# Side-chain variants of a minibinder against a CopC domain-containing protein

The target is a CopC domain-containing protein.

Target sequence: MKTATFVRGALAALGFVVIQAAHAHALPKTQEPAANATLSSAPHAVTIDFSEALEPAFSSIAVTDSHGQSVVDGKSAVDTGNRKRMRVALSNLTPGTYTVAWIAVASDGHRTQGHYTFTLK

Starting binder sequence: SLTVPEIMRILRKKLLKILKRIAKEANKDMSSGDDKQAFNNIVYDLMEAILDAIEKRLEKLEAQ

In silico complex, binder last:
């Protein structure tokens, strides 16, 4: 009973994710810092290379500390020479875990979004 | 003839062009990057709501 309910819920969640992915064309190909990385020195920026060219007006990167406070220095920007690359500068980070939340709108107008973490020792 | 997905793709591209212009013009009167991004997110959400409503109507008509 509970096992069948859990499996049914998990299958519905997986189905939803697959449907969302079928609509998404701008997906991260590389992240610097890498997703789930543990770093020994503070990064000065987050850079994400996407699979599709981005609309700058509707695409963004936010980075927050473990208390939910923003640690970005300025606003994120899509690179003018490489429309698949988006970057945001970071303030001076202290040791801790940081969440990168991104919103990407591809040139065809479809939005994708996601998040990942990195840790500074 | 165009399928509903093809119609929606064309509409999305056309609406996106209009909303980019709206965002660009509105942002001229803003000083904060956070305010600009918040406005642009609302404008994008409006586009999605419009497209969703149109898609639902087209699918209903196609099923009749």
């Amino acid at each position: 009973m509970k096992t069948a309910t859990f499996v049914r819920g998990a299958l519905a969640a997986l189905g939803f994710v697959v449907i969302q992915a079928a609509h998404a064309h701008a997906l991260p190909k590389t992240q610097e810092p890498a997703a789930n990385a543990t770093l020994s020195s503070a990064p000065h920026a987050v850079t994400i290379d996407f699979s599709e060219a981005l609309e700058p007006a509707f695409s963004s990167i936010a980075v927050t500390d473990s208390h939910g406070q923003s640690v970005v220095d300025g606003k994120s920007a899509v690179d003018t020479g490489n429309r698949k690359r988006m970057r945001v500068a970071l303030s001076n980070l202290t040791p801790g875990t940081y969440t990168v939340a991104w919103i990407a709108v591809a040139s065809d107008g479809h939005r994708t979004q996601g998040h990942y973490t990195f840790t500074l020792k | 003839s165009l399928t509903v997905p093809e119609i929606m793709r064309i509409l999305r591209k056309k609406l996106l062009k209009i909303l980019k212009r709206i965002a660009k013009e509105a942002n001229k009167d803003m000083s904060s990057g956070d305010d600009k991004q918040a406005f642009n997110n609302i404008v994008y959400d409006l586009m999605e709501a419009i497209l969703d409503a149109i898609e639902k109507r087209l699918e209903k008509l196609e099923a009749q």

All structures and binding effects described here are computed predictions, not experimental findings.

1. The first mutant swaps binder Arg12 to Asn. This helix 1 arginine lies against target Gly109 and His110, hydrogen bonding to the glycine backbone and the histidine. Predicted binding trails that of the starting design, which remains the template, the best design so far and the basis of the next mutant. Asn12 touches only Gly109, probably being too short to form either bond, and a new salt bridge from binder Glu48 to target Arg111 does not compensate.

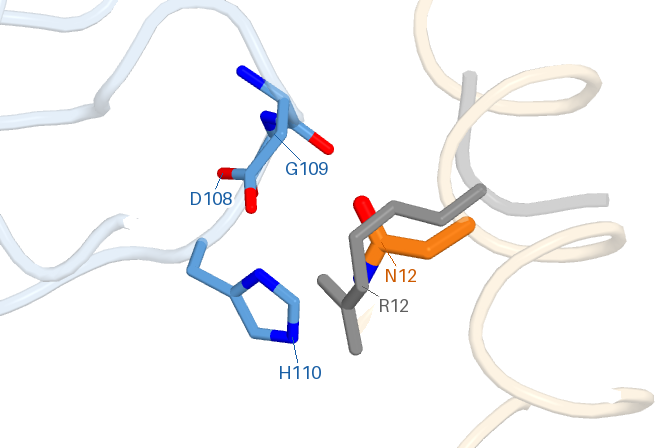
Arg12 to Asn, with the old side chain gray, the new one orange and target Asp108, Gly109 and His110 blue. In every panel, a dashed line is a polar contact in that particular model; the text goes by what most predictions agree on, which may be fewer bonds.

2. Three swaps are evaluated together: Arg12 to Ala, Asp45 to Gly and Glu48 to Arg. Arg12 holds the target's Gly109 and His110, while on helix 2 Asp45 pairs with target Arg111 and Glu48 grazes Gly109. This binder is expected to bind far more weakly than the template. It cannot be placed reliably on the target; lost polar contacts are a plausible cause, but no swap is isolated.

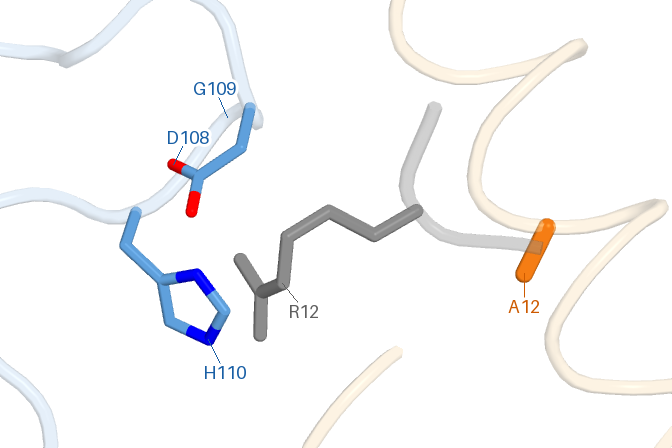
Arg12 to Ala, overlaid on the template's pose, with target Asp108, Gly109 and His110.

3. Arg12 to Leu, Gln37 to Thr and Glu48 to Tyr replace the same arginine, a helix 2 glutamine resting on target Ser60 and the glutamate near target Gly109. In silico, affinity declines sharply relative to the template. No dependable binding mode emerges. Leucine cannot supply arginine's side-chain hydrogen bonds, though the other swaps may contribute.

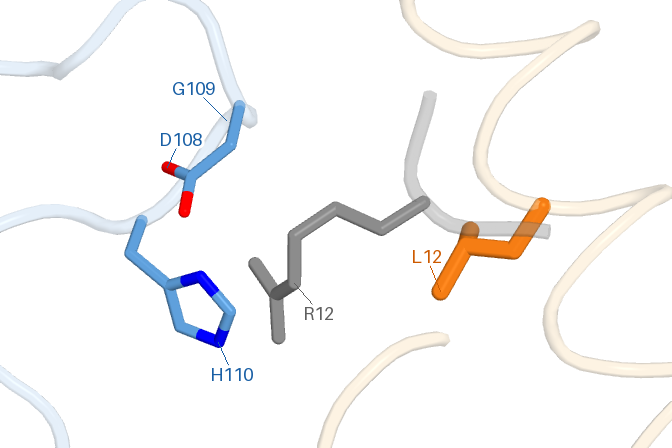
Arg12 to Leu, overlaid on the template's pose, with target Asp108, Gly109 and His110.

4. Tyr44 to Phe alters a helix 2 residue that contacts target Phe58, Val105, Gly109 and Arg111 and hydrogen bonds to the backbone of the last two. Modelled binding surpasses that of the template, and the swap is carried forward. Phe44 keeps Phe58, Val105 and Arg111 as neighbours without either bond, and binder Ala23 now meets Phe58. The hydroxyl may have cost more to bury than its bonds repaid.

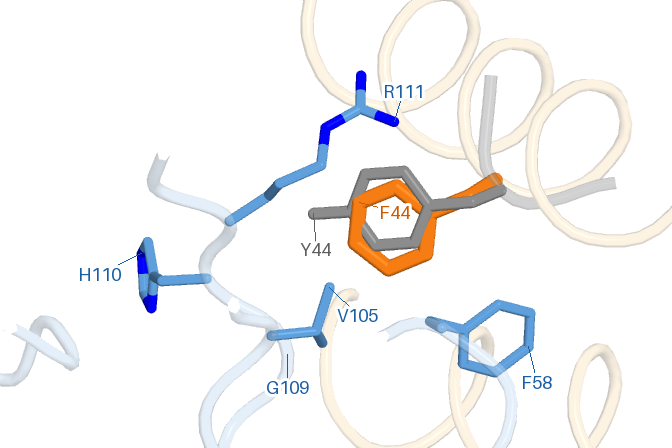
Tyr44 to Phe, with target Phe58, Val105, Gly109, His110 and Arg111.

5. Lys56 to Ala is evaluated at a helix 2 position with no lasting target contact. This binder is predicted to bind about as strongly as the template, which is retained. Alanine likewise finds no partner, suggesting that the position lies outside the interface.

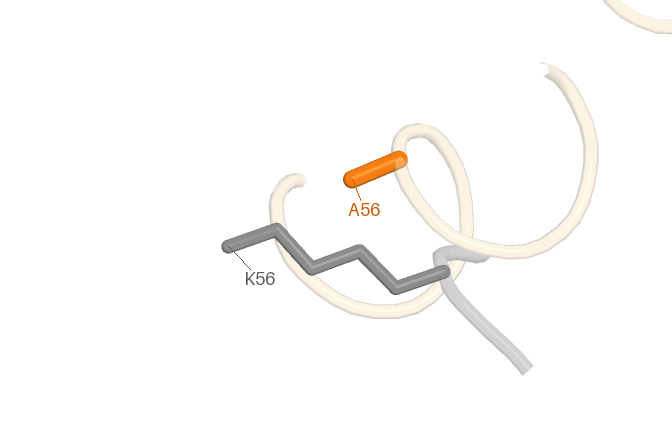
Lys56 to Ala, with no target residue close enough to draw.

6. Arg12 to Val changes only the residue that hydrogen bonds to target Gly109 and His110. Computed affinity falls far below that of the template. The complex is too uncertain to assign contacts, but valine presumably lacks the necessary reach and polarity, and its branched side chain suits helices poorly.

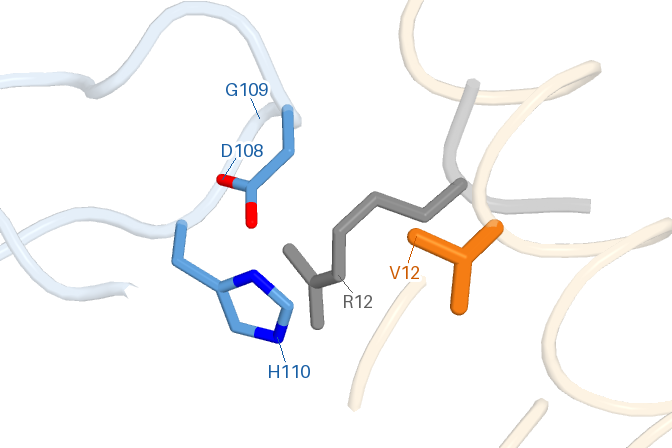
Arg12 to Val, overlaid on the template's pose, with target Asp108, Gly109 and His110.

7. This mutant combines Arg12 to Tyr, at the contact with target Gly109 and His110, with Asp34 to Gln and Asp45 to Trp. These helix 2 aspartates form salt bridges with target Lys75 and Arg111, respectively. Predicted binding lags far behind the template's. No trustworthy arrangement is found, perhaps because three charged contacts disappear at once.

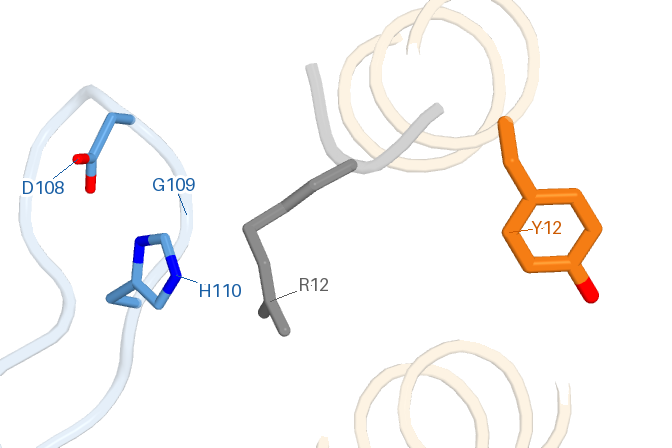
Arg12 to Tyr, overlaid on the template's pose, with target Asp108, Gly109 and His110.

8. Arg12 to Lys is evaluated, exchanging one positive side chain for another against target Gly109 and His110. This binder is expected to bind much more weakly than the template. Lys12 touches Gly109 but loses His110 and both hydrogen bonds. Binder Leu16 and Ala23 slip from target Gly109 and Phe58, respectively, although binder Glu48 pairs with target Arg111. Charge alone seems insufficient, and arginine's long, flat-tipped side chain, with its several hydrogen-bond donors, probably matters.

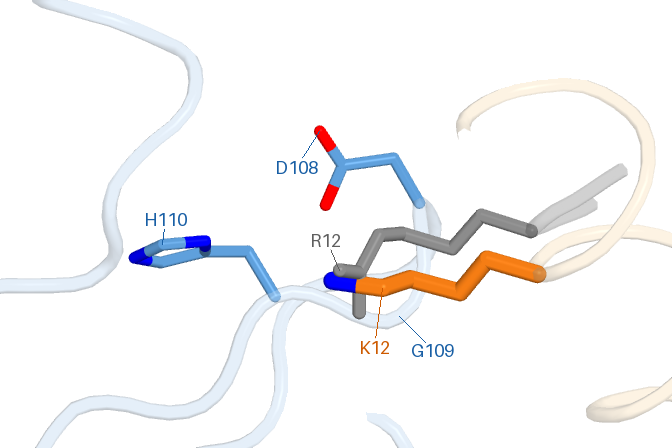
Arg12 to Lys, with target Asp108, Gly109 and His110.

9. Lys20 to Arg, Gln37 to Met and Asp45 to Pro come together. In the template, Lys20 on helix 1 pairs with target Glu55, Gln37 hydrogen bonds to target Ser60 and Lys75, and Asp45 pairs with target Arg111. In silico, affinity drops steeply relative to the template. The binder's placement is unresolved. Proline may distort helix 2 as well as removing a salt bridge, but its share cannot be separated.

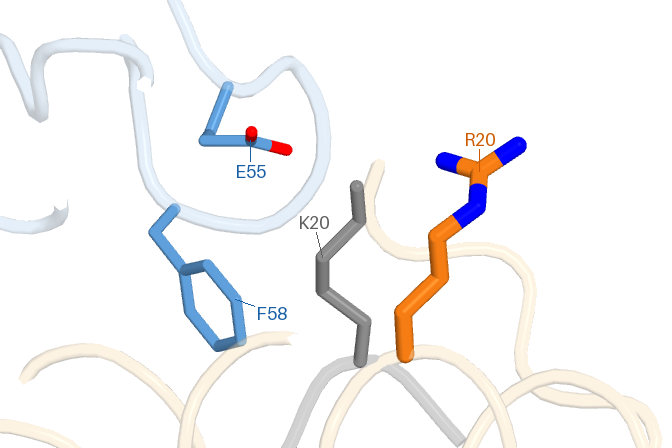
Lys20 to Arg, overlaid on the template's pose, with target Glu55 and Phe58.

10. Asn41 to Phe replaces a helix 2 residue that only brushes target Arg111. Predicted binding exceeds that of the template, and this mutant takes its place. Phe41 settles against target Phe58, Ser60 and Ile103. The ring probably buries a largely nonpolar patch that the small, polar asparagine left uncovered, one helical turn from binder Phe44.

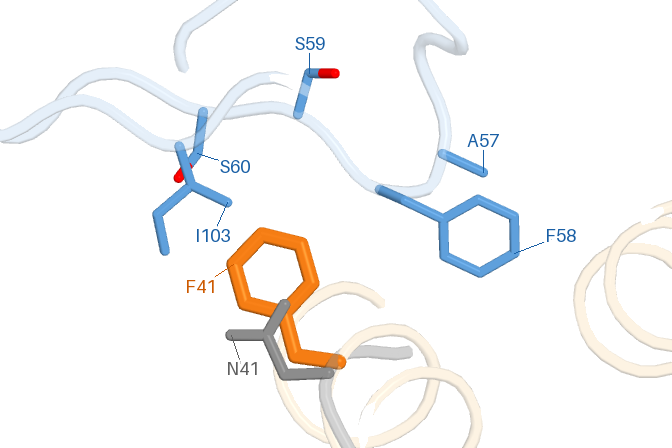
Asn41 to Phe, with target Ala57, Phe58, Ser59, Ser60 and Ile103.

11. Glu62 to Ala is evaluated near the end of helix 2, where the glutamate has no persistent target partner. This binder is modelled to bind about as well as the template, which stands. Ala62 is similarly unengaged, so the charge here appears irrelevant to the interface.

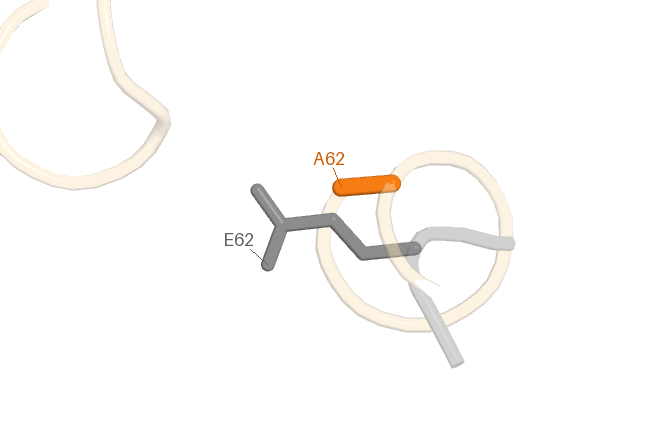
Glu62 to Ala, with no target residue near enough to show.

12. The swaps are Lys13 to Arg, Gln37 to Glu and Phe44 to Glu. Lys13 on helix 1 skims target Asp108, Gln37 hydrogen bonds to target Lys75, and Phe44 rests on target Phe58, Val105 and Arg111. Computed affinity declines greatly relative to the template. No reliable complex is obtained. Placing a charge in the ring's nonpolar site is a likely cause, although that swap is not tested alone.

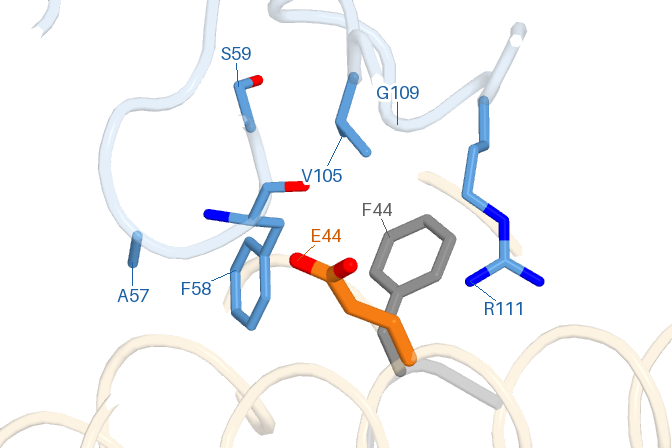
Phe44 to Glu, overlaid on the template's pose, with target residues including Phe58, Val105 and Arg111.

13. Ala23 to Ser adds a hydroxyl to a helix 1 residue lying against target Phe58. Predicted binding resembles that of the template, so alanine stays. Ser23 only grazes target Ala57 and Phe58, while binder Asn40 gains packing against Ala57 and binder Lys20 leaves Phe58. These small shifts may cancel.

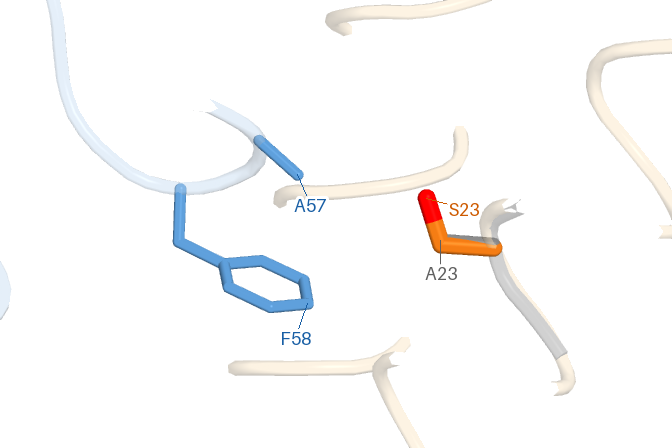
Ala23 to Ser, with the old binder overlaid on the new pose beside target Ala57 and Phe58.

14. Arg12 to Ser, Leu19 to Trp and Gly33 to Leu are evaluated together. Arg12 bonds to target Gly109 and His110, whereas Leu19 on helix 1 and Gly33 on helix 2 scarcely reach target Phe58 and Lys75, respectively. This binder is predicted to bind far more weakly than the template. Its position is uncertain. Losing arginine could suffice, judging from the single swaps, but the added bulk may also interfere.

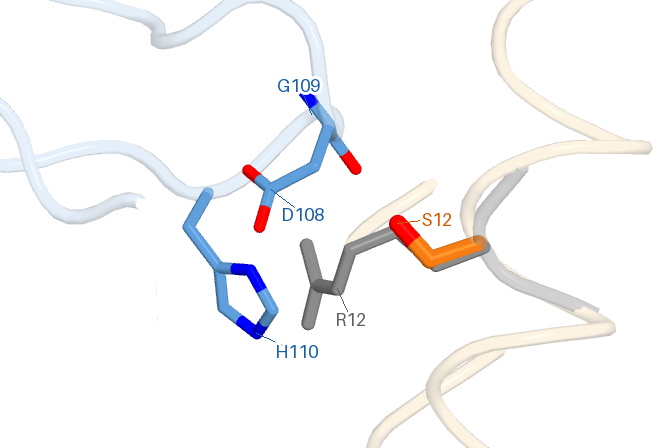
Arg12 to Ser, overlaid on the template's pose, with target Asp108, Gly109 and His110.

15. Leu16 to Phe enlarges a helix 1 residue that contacts target Glu55, Phe58 and Gly109. In silico, affinity is on par with the template, and leucine is kept. The ring additionally reaches target Val105 and Ser107. Binder Leu19 gains contact with Phe58 and binder Phe44 with Gly109, while binder Lys20 loses Phe58. The contacts do not explain why broader packing brings no predicted gain.

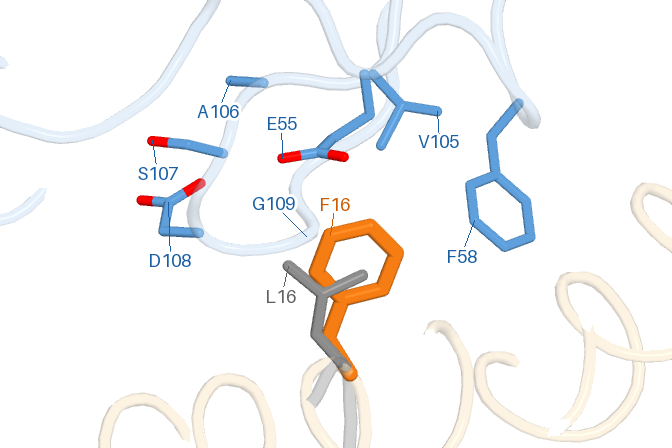
Leu16 to Phe, with the old binder overlaid on the new pose beside target residues including Glu55, Phe58, Val105, Ser107 and Gly109.

16. Gly33 to Gln adds a side chain where the binder just skirts target Lys75. Modelled binding is similar to that of the template, which keeps glycine. Gln33 leans on Lys75, but contact between two flexible polar side chains probably contributes little.

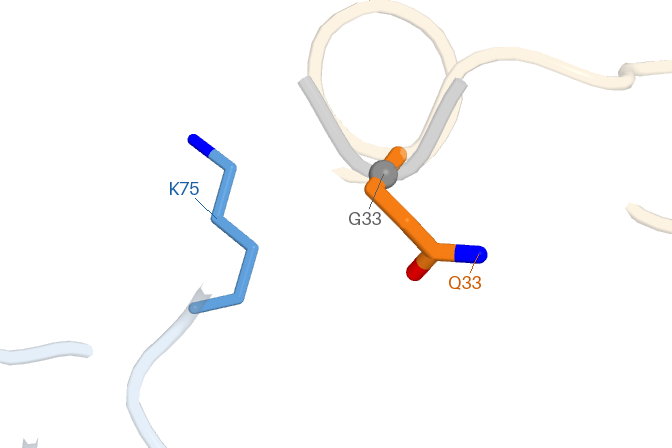
Gly33 to Gln, with target Lys75.

17. Arg9 to Glu, Leu19 to Ala and Ala23 to Val are evaluated, all on helix 1. Arg9 has no stable target contact, Leu19 brushes target Phe58, and Ala23 sits against that ring. This binder is expected to bind more strongly than the template, and all three swaps are kept. Glu9 contacts and hydrogen bonds to target His110, while binder Arg12 gives up its own bond to that histidine. Ala19 remains marginal and Val23 stays on Phe58. The new His110 contact or valine's extra bulk may outweigh Glu9's proximity to the like-charged target Asp108, but no single swap can be credited.

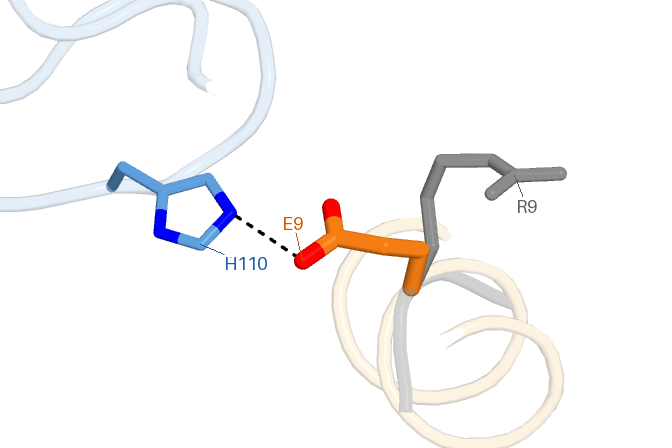
Arg9 to Glu, with target His110.

The best design overall is mutant 17, which carries Arg9 to Glu, Leu19 to Ala, Ala23 to Val, Asn41 to Phe and Tyr44 to Phe. It is predicted to bind far better than the start, with a confidently modelled interface.

Final binder sequence: SLTVPEIMEILRKKLLKIAKRIVKEANKDMSSGDDKQAFNFIVFDLMEAILDAIEKRLEKLEAQ

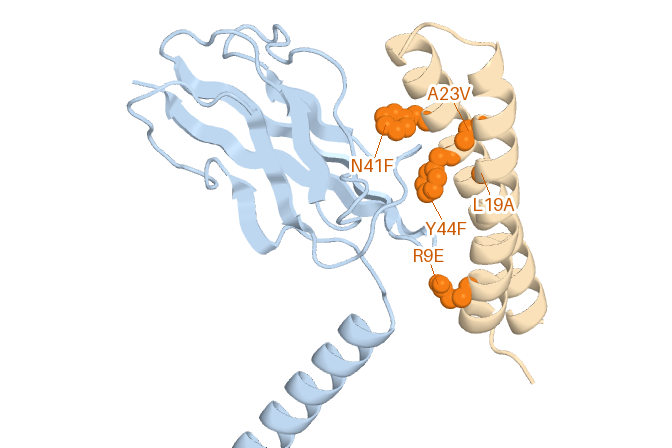
The final complex, with the target pale blue, the binder pale orange and side chains that differ from the start as orange spheres.

The predictions favor a binder that surrounds target Phe58 with nonpolar side chains. Phenylalanines at binder positions 41 and 44, each supported by a single swap, extend this packing to target Ile103 and Val105. Leucine or phenylalanine serves at position 16, and a compact residue such as valine at 23. Position 12 calls for arginine, hydrogen bonded to the backbone of target Gly109.

Around this core, the favored design pairs binder Lys20, Asp34 and Asp45 with target Glu55, Lys75 and Arg111, respectively. Binder Glu9, Gln37 and Asn40 hydrogen bond in turn to target His110, Lys75 and the Ala57 backbone, although none of these six binder positions is tested alone. The predictions argue against replacing Arg12, even with lysine, and more tentatively against a charge at position 44 or the loss of Asp45, particularly to a helix-breaking residue. The single swaps at binder positions 33, 56 and 62 offer no predicted advantage.